Student: How can an antibody grip a site that mixes lysines, arginines and acidic side chains with tyrosines and a leucine? The target is a RidA family protein from Moorena.

Target sequence: MGKRTLQTKQVMENLKLVLDHAGTSFEQVVMTRIFLTDFRYYQTVNDLYASYFNNRLPCRTTVGVMGLAGNGDIEIDLIVYCGD

Starting antibody Fv, numbered sequentially along each chain: VH: EVQLQESGPSLVKPSQTLSLTCSVTGDVDTLDALSWIRKFPGNKLEYMGYINYDGDTYYHPSLKSRISITRDTSKNQYYLQLNSVTTEDTATYYCASSDGDVWGAGTTVTVSS VL: DIVLTQSPATLSVTPGDSVSLSCRASQSIKHYLHWYQQKSHESPRLLIKYASMLASGIPSRFSGSGSGTDFTLSINSVETEDFGMYFCQQVNTLPVTFGGGTKLEIK

This is the structural model for those sequences.
Amino acid sequence: MGKRTLQTKQVMENLKLVLDHAGTSFEQVVMTRIFLTDFRYYQTVNDLYASYFNNRLPCRTTVGVMGLAGNGDIEIDLIVYCGD
Amino acid sequence: EVQLQESGPSLVKPSQTLSLTCSVTGDVDTLDALSWIRKFPGNKLEYMGYINYDGDTYYHPSLKSRISITRDTSKNQYYLQLNSVTTEDTATYYCASSDGDVWGAGTTVTVSS
Amino acid sequence: DIVLTQSPATLSVTPGDSVSLSCRASQSIKHYLHWYQQKSHESPRLLIKYASMLASGIPSRFSGSGSGTDFTLSINSVETEDFGMYFCQQVNTLPVTFGGGTKLEIK
Repeated sequence: MGKRTLQTKQVMENLKLVLDHAGTSFEQVVMTRIFLTDFRYYQTVNDLYASYFNNRLPCRTTVGVMGLAGNGDIEIDLIVYCGD
Repeated sequence: EVQLQESGPSLVKPSQTLSLTCSVTGDVDTLDALSWIRKFPGNKLEYMGYINYDGDTYYHPSLKSRISITRDTSKNQYYLQLNSVTTEDTATYYCASSDGDVWGAGTTVTVSS
Repeated sequence: DIVLTQSPATLSVTPGDSVSLSCRASQSIKHYLHWYQQKSHESPRLLIKYASMLASGIPSRFSGSGSGTDFTLSINSVETEDFGMYFCQQVNTLPVTFGGGTKLEIK
């Protein structure tokens, strides 16, 4: 497993823990944002990211950035529907 | 696209060091990590280890005392060394992208007196 | 190490049959399971990523399902070029491990 794969896994598993703690799931995500410091590994990130969603992907913005806090290569955040 | 090709000797004597090269061509900068995998007679696959784009390595615990994976980024080449080989190291050796998308053709190494 | 047990060891079928191949992990590997095909004298070919994602260039007659410990590779209407070995690989926990393989052969 490459370093970018491991970073993406760590990000997605951390997001899963946050969603679980909030009593929701990836099924309730309506929008995501993906920030990459290097688009050359876009496909690696995309495949692993998509593997957390069943059959339906939320709206997504993916952008290249000059850098991320803590010298990370990947950052992902979510917007979740919590209606009723 | 990335292409991978293994090269090295097909015959190595017991107690010697097995040295293999993986040559990388194409979109070499998309390669996150390079893995070495071997297939024994009888179709058993073993993951040996990998080297990341930044040079960090991982080795299978059973091989850690005898394995070395290195690279030369200026030549786009990756190297496997396996010390103190025995007949149990007879296998087909592959280099592959760590995602599993791209594999070399493989090179068969026989360890025999 | 995580052990992957593939069954059956050999599956004999006629072209046109639909088949399912099993891979069972000794502990949960979530959805971190890949499937490979390997024909005689060829290198492995990635078929399925992360339990259910079809790899690039792979025909849609291949599909994958499962999570946790039980995984299935399905081939809908086997074609003559599909005969060969099939391996599962877990990528959840180091060391990366492979199953023992299932041989798909012509009846």

Tutor: Charged and polar groups need partners to replace the water they lose, while nonpolar surfaces need a close fit. All structures and outcomes here are computed, not measured.

Student: What about light-chain tyrosine 50 to valine with light-chain asparagine 92 to glutamine?

Tutor: This candidate is predicted to destabilize the complex greatly. In CDR-L2, Tyr50 lies against the target's helical Asp47, Leu48 and Ser51; valine reaches only Ser51. Gln92 keeps the hydrogen bonds to target Lys9, so the lost ring is the likelier cause.

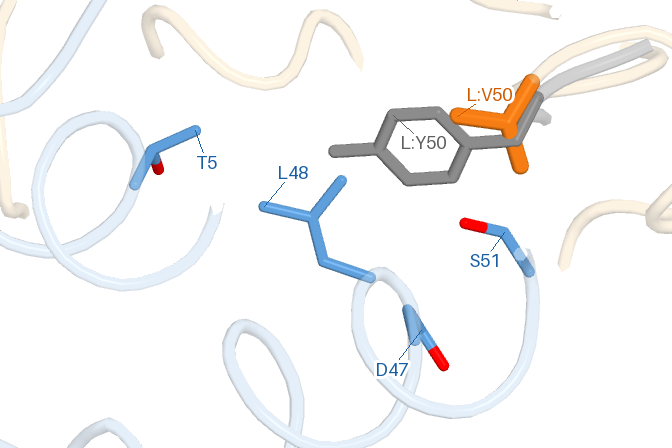
Light-chain tyrosine 50 to valine near target Asp47, Leu48 and Ser51, with the old side chain gray, the new orange and target residues blue. These views use one predicted model apiece and draw its polar contacts as dashes; the text goes by what most predictions agree on, which may be fewer bonds.

Student: And tyrosine 50 to arginine in both chains?

Tutor: Strong destabilization is predicted. The heavy-chain tyrosine contacts target Met1 and the light-chain one covers the helix, but the arginine candidate has no reliable pose, so contacts cannot explain the result.

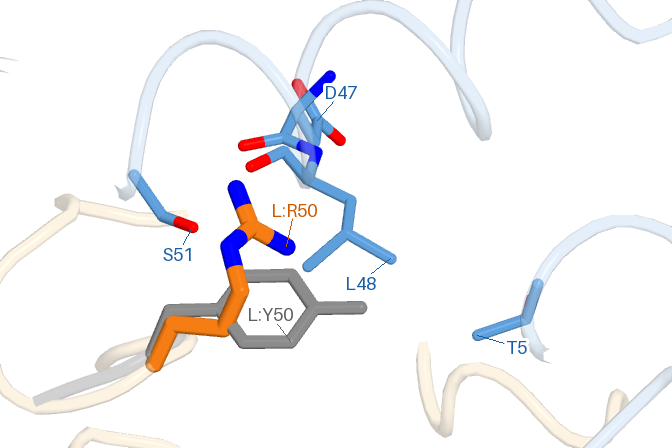
Light-chain tyrosine 50 to arginine, overlaid on the earlier pose, near target Asp47, Leu48 and Ser51.

Student: Heavy-chain tyrosine 50 to leucine?

Tutor: It is predicted to stabilize the complex, becoming the best design so far. This CDR-H2 position loses its hydrogen bond to target Met1's backbone but still packs there, while heavy-chain Asp54 and Asp56 gain packing on target Lys3. A smaller nonpolar side chain may let the target's N-terminus settle better.

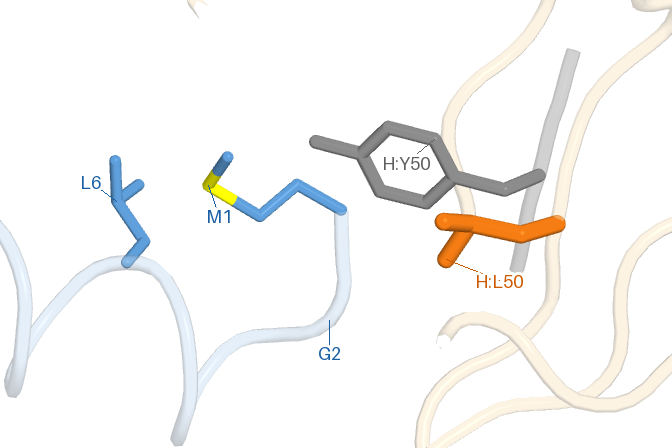
Heavy-chain tyrosine 50 to leucine near target Met1 and Gly2.

Student: Keeping that leucine, what about heavy-chain aspartate 29 to serine and tyrosine 53 to phenylalanine?

Tutor: Predicted stability is about unchanged, so neither is kept. Ser29 loses the salt bridge to target Arg40, and Phe53 the hydrogen bond to target Asp73, but both preserve their packing. Those polar links seem dispensable.

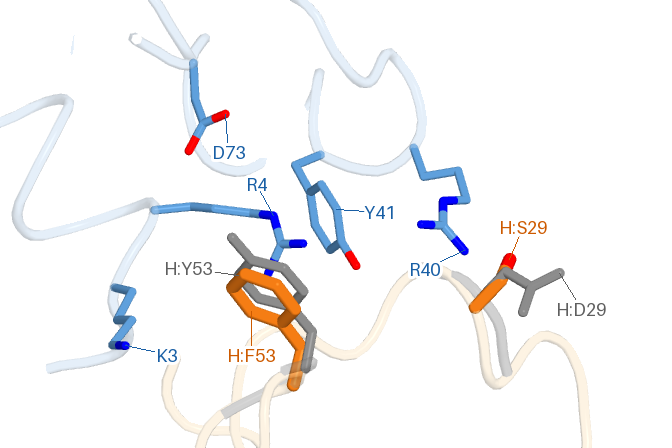
Heavy-chain aspartate 29 to serine and tyrosine 53 to phenylalanine near target Arg40 and Asp73.

Student: Heavy-chain aspartate 29 to histidine?

Tutor: The prediction is level with the best design so far. This CDR-H1 residue still touches target Arg40 without the salt bridge, which perhaps barely repays the cost of shedding water.

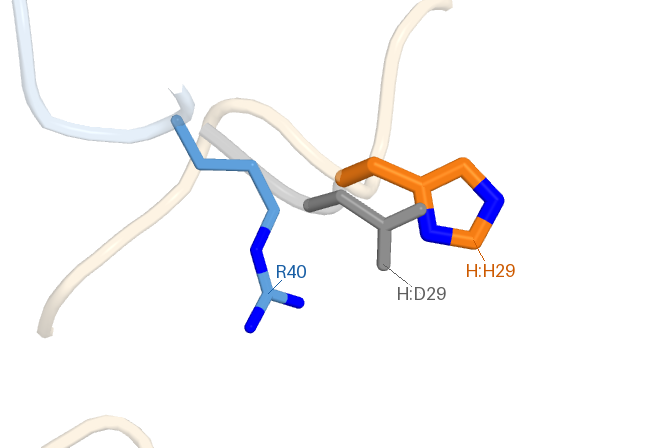
Heavy-chain aspartate 29 to histidine beside target Arg40.

Student: Heavy-chain aspartate 32 to glycine?

Tutor: Predicted stability hardly moves. Also in CDR-H1, Asp32 packs against target Gly2 and salt-bridges target Arg4; glycine merely grazes target Arg40 and Tyr41. New hydrogen bonds, from heavy-chain Tyr47 to target Met1 and heavy-chain Tyr53 to Arg40, may compensate.

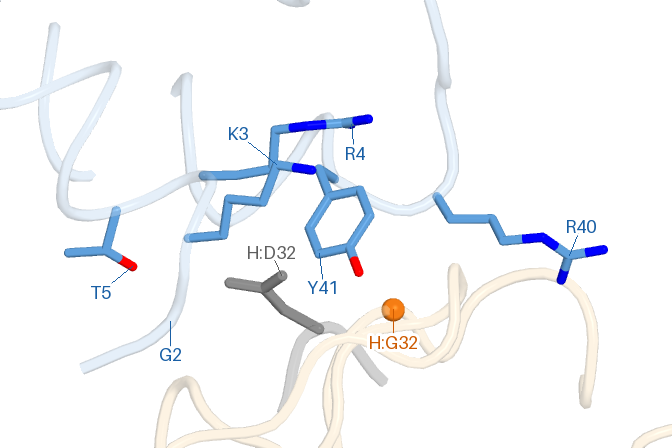
Heavy-chain aspartate 32 to glycine near target Gly2, Arg4, Arg40 and Tyr41.

Student: Heavy-chain serine 98 to leucine?

Tutor: It is predicted to leave stability much the same. In CDR-H3, leucine packs against target Gly2, which serine only brushes. CDR-H1 gains backbone hydrogen bonds to target Arg40, but heavy-chain Asp32 loses contacts, suggesting an even trade.

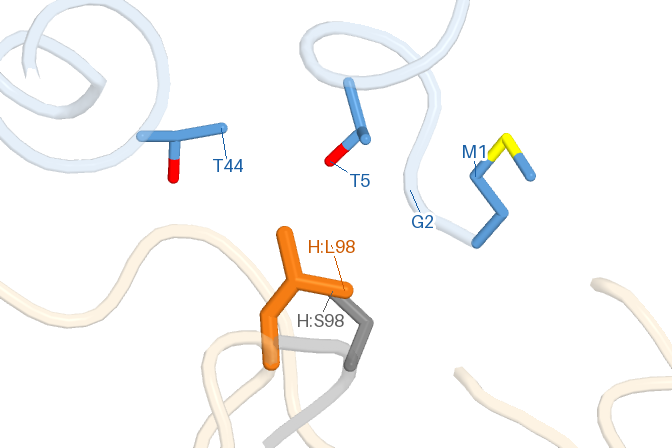
Heavy-chain serine 98 to leucine near target Met1 and Gly2.

Student: Heavy-chain aspartate 32 to serine with light-chain serine 52 to aspartate?

Tutor: The pair is predicted to destabilize the complex severely. No dependable pose emerges to explain why. Glycine is tolerated at 32 and Ser52 has no steady target contact, so neither mutation is an obvious culprit.

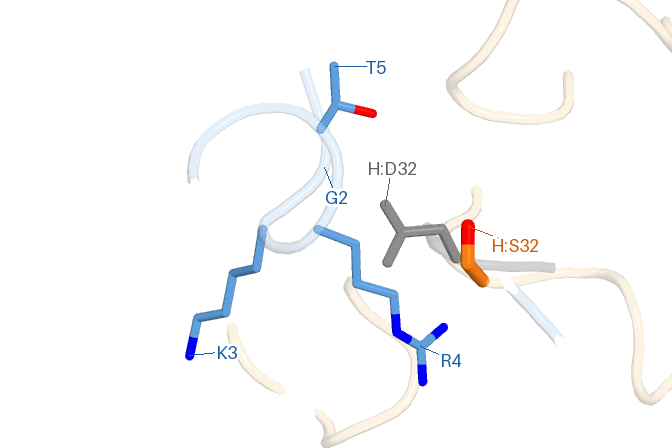
Heavy-chain aspartate 32 to serine, overlaid on the earlier pose, near target Gly2 and Arg4.

Student: Light-chain tyrosine 32 to serine and tyrosine 50 to arginine?

Tutor: A large destabilization is predicted, with the pose again uncertain. In CDR-L1, Tyr32 packs on target Lys9 and Leu48 and hydrogen-bonds to target Tyr52. Removing both rings plausibly strips Leu48 of its nonpolar cover.

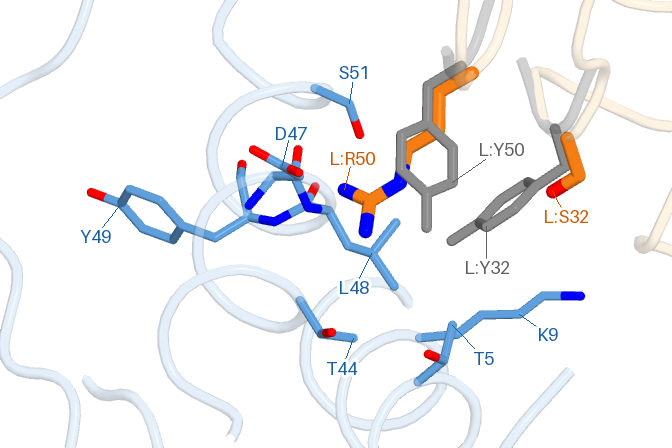
Light-chain tyrosine 32 to serine and tyrosine 50 to arginine, overlaid on the earlier pose, near target Lys9, Asp47 and Leu48.

Student: Light-chain tyrosine 50 to serine and asparagine 92 to aspartate?

Tutor: Together they are predicted to destabilize the complex. Asp92 forms a salt bridge with target Lys9, but Ser50 scarcely reaches the helix, and light-chain Lys30 loses its salt bridge to target Glu13. The new charge pair apparently cannot offset these losses.

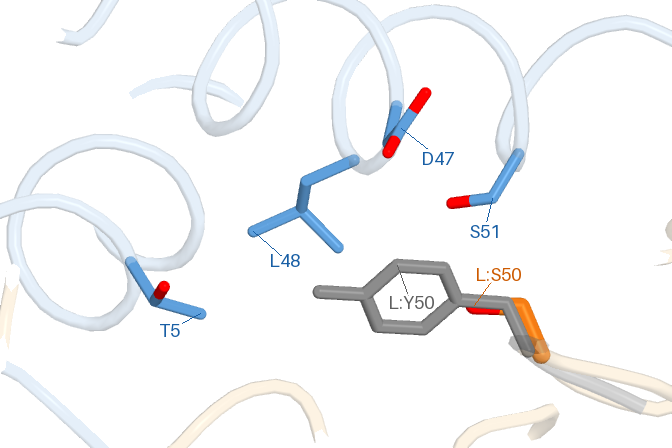
Light-chain tyrosine 50 to serine near target Asp47, Leu48 and Ser51.

Student: Heavy-chain threonine 30 to glutamine with light-chain histidine 31 to isoleucine?

Tutor: Predicted stability falls. Position 30 stays peripheral, while Ile31 keeps contact with target Tyr52 but loses histidine's packing and hydrogen bond with target Ser51. Isoleucine has no polar group to offer that hydroxyl, a likely though unisolated cause.

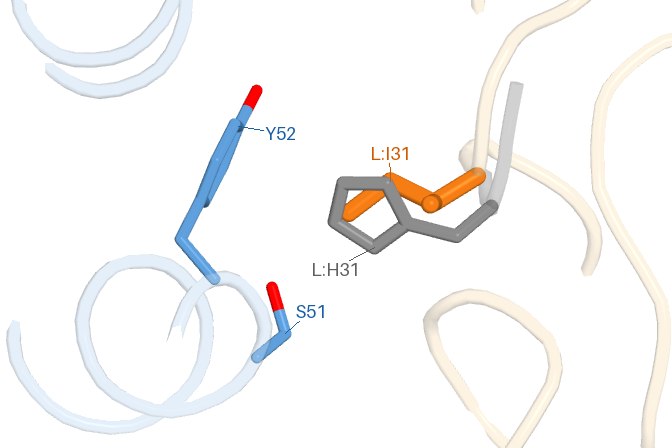
Light-chain histidine 31 to isoleucine beside target Ser51 and Tyr52.

Student: Heavy-chain aspartate 32 to tryptophan?

Tutor: It is predicted to destabilize the complex sharply. Tryptophan adds contacts with target Tyr41 and Thr44, yet the salt bridges from this position to target Arg4 and from heavy-chain Asp29 to target Arg40 disappear. Since glycine is tolerated, bulk is a likelier problem than lost charge.

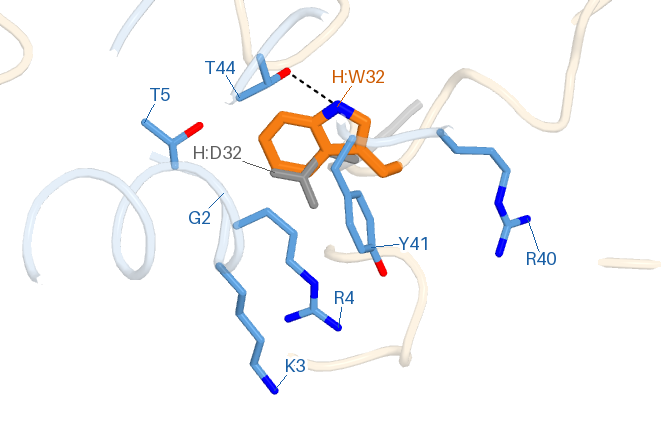
Heavy-chain aspartate 32 to tryptophan near target Arg4, Arg40, Tyr41 and Thr44.

Student: Heavy-chain asparagine 52 to aspartate with light-chain leucine 94 to glutamate?

Tutor: This pair is predicted to stabilize the complex and becomes the best design so far. Asp52 gives up asparagine's hydrogen bond to target Lys3's backbone and hardly touches it. In CDR-L3, Glu94 hydrogen-bonds to target Met1's backbone, where leucine has no steady contact. Both acids may suit the positively charged N-terminal segment, but their contributions cannot be separated.

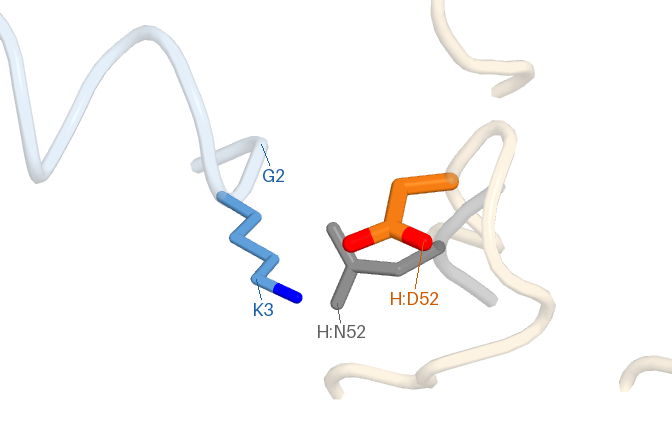
Heavy-chain asparagine 52 to aspartate near target Gly2 and Lys3.

Student: Building on that, heavy-chain leucine 50 to phenylalanine and light-chain methionine 53 to leucine?

Tutor: Destabilization is predicted. Phe50 keeps leucine's contacts with target Met1 and Gly2, while Leu53 retains target Ala50 and Ser51 but loses Asp47. Either the bulkier ring or the shorter reach could be responsible.

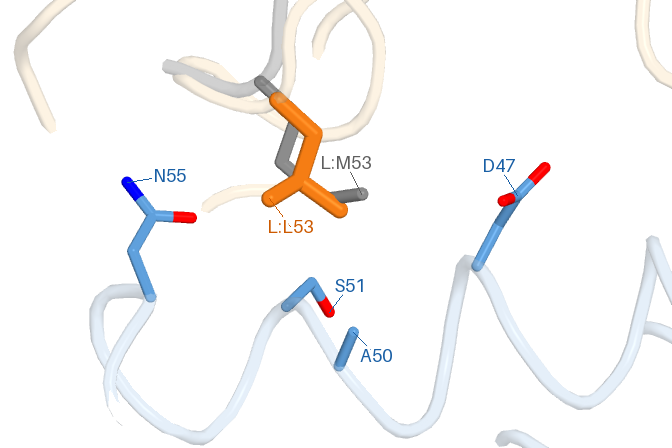
Light-chain methionine 53 to leucine near target Asp47, Ala50 and Ser51.

Student: And heavy-chain aspartate 29 to histidine on this background?

Tutor: Predicted stability is again essentially unchanged, so aspartate stays. The salt bridge to target Arg40 goes, but the backbone hydrogen bond, which needs no particular side chain, survives.

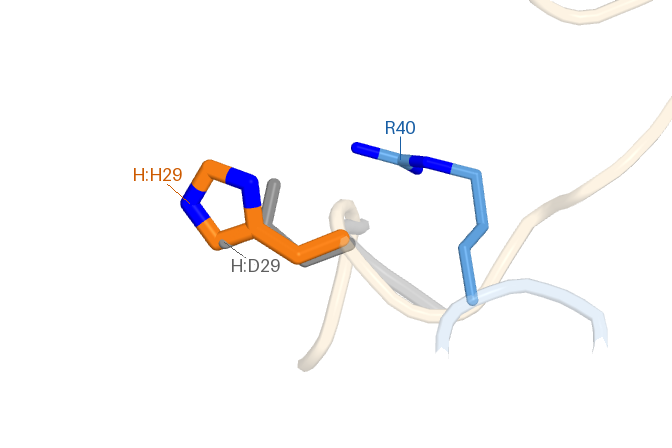
Heavy-chain aspartate 29 to histidine beside target Arg40.

Student: Which design is best overall?

Tutor: The one with heavy-chain tyrosine 50 to leucine, heavy-chain asparagine 52 to aspartate and light-chain leucine 94 to glutamate. It is predicted to form a more stable complex than the starting design, with a confidently modelled interface.

Final sequences: VH: EVQLQESGPSLVKPSQTLSLTCSVTGDVDTLDALSWIRKFPGNKLEYMGLIDYDGDTYYHPSLKSRISITRDTSKNQYYLQLNSVTTEDTATYYCASSDGDVWGAGTTVTVSS VL: DIVLTQSPATLSVTPGDSVSLSCRASQSIKHYLHWYQQKSHESPRLLIKYASMLASGIPSRFSGSGSGTDFTLSINSVETEDFGMYFCQQVNTEPVTFGGGTKLEIK

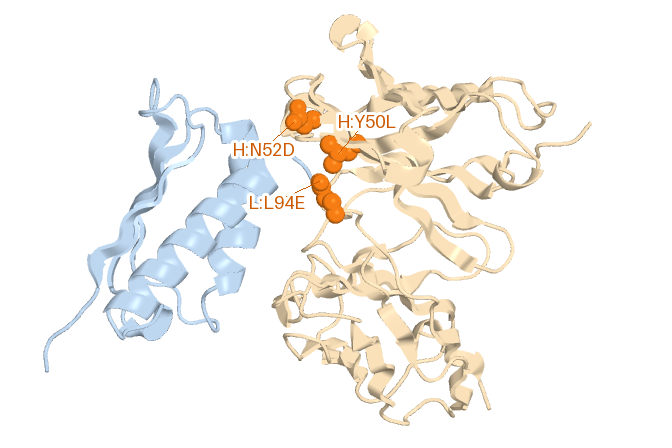
The whole final complex, with the target pale blue, the binder pale orange and changed side chains as orange spheres.

Student: So what does this target want from a binder?

Tutor: Against the target's helices, the predictions favor light-chain Tyr32 and Tyr50 covering Leu48, His31 hydrogen-bonding to Ser51, Met53 reaching Asp47, and a polar residue at 92 for Lys9. That evidence comes from paired mutations, though every candidate replacing light-chain Tyr50 fares worse.

At the target's N-terminus, they favor leucine at heavy-chain 50 against Met1 and Gly2, surrounded by acids: heavy-chain Asp52, Asp54 and Asp56 near Lys3, and light-chain Glu94 at Met1. Heavy-chain 29 tolerates losing its charge. The predictions argue against tryptophan at heavy-chain 32, and against exchanging the light-chain rings for small or positively charged side chains.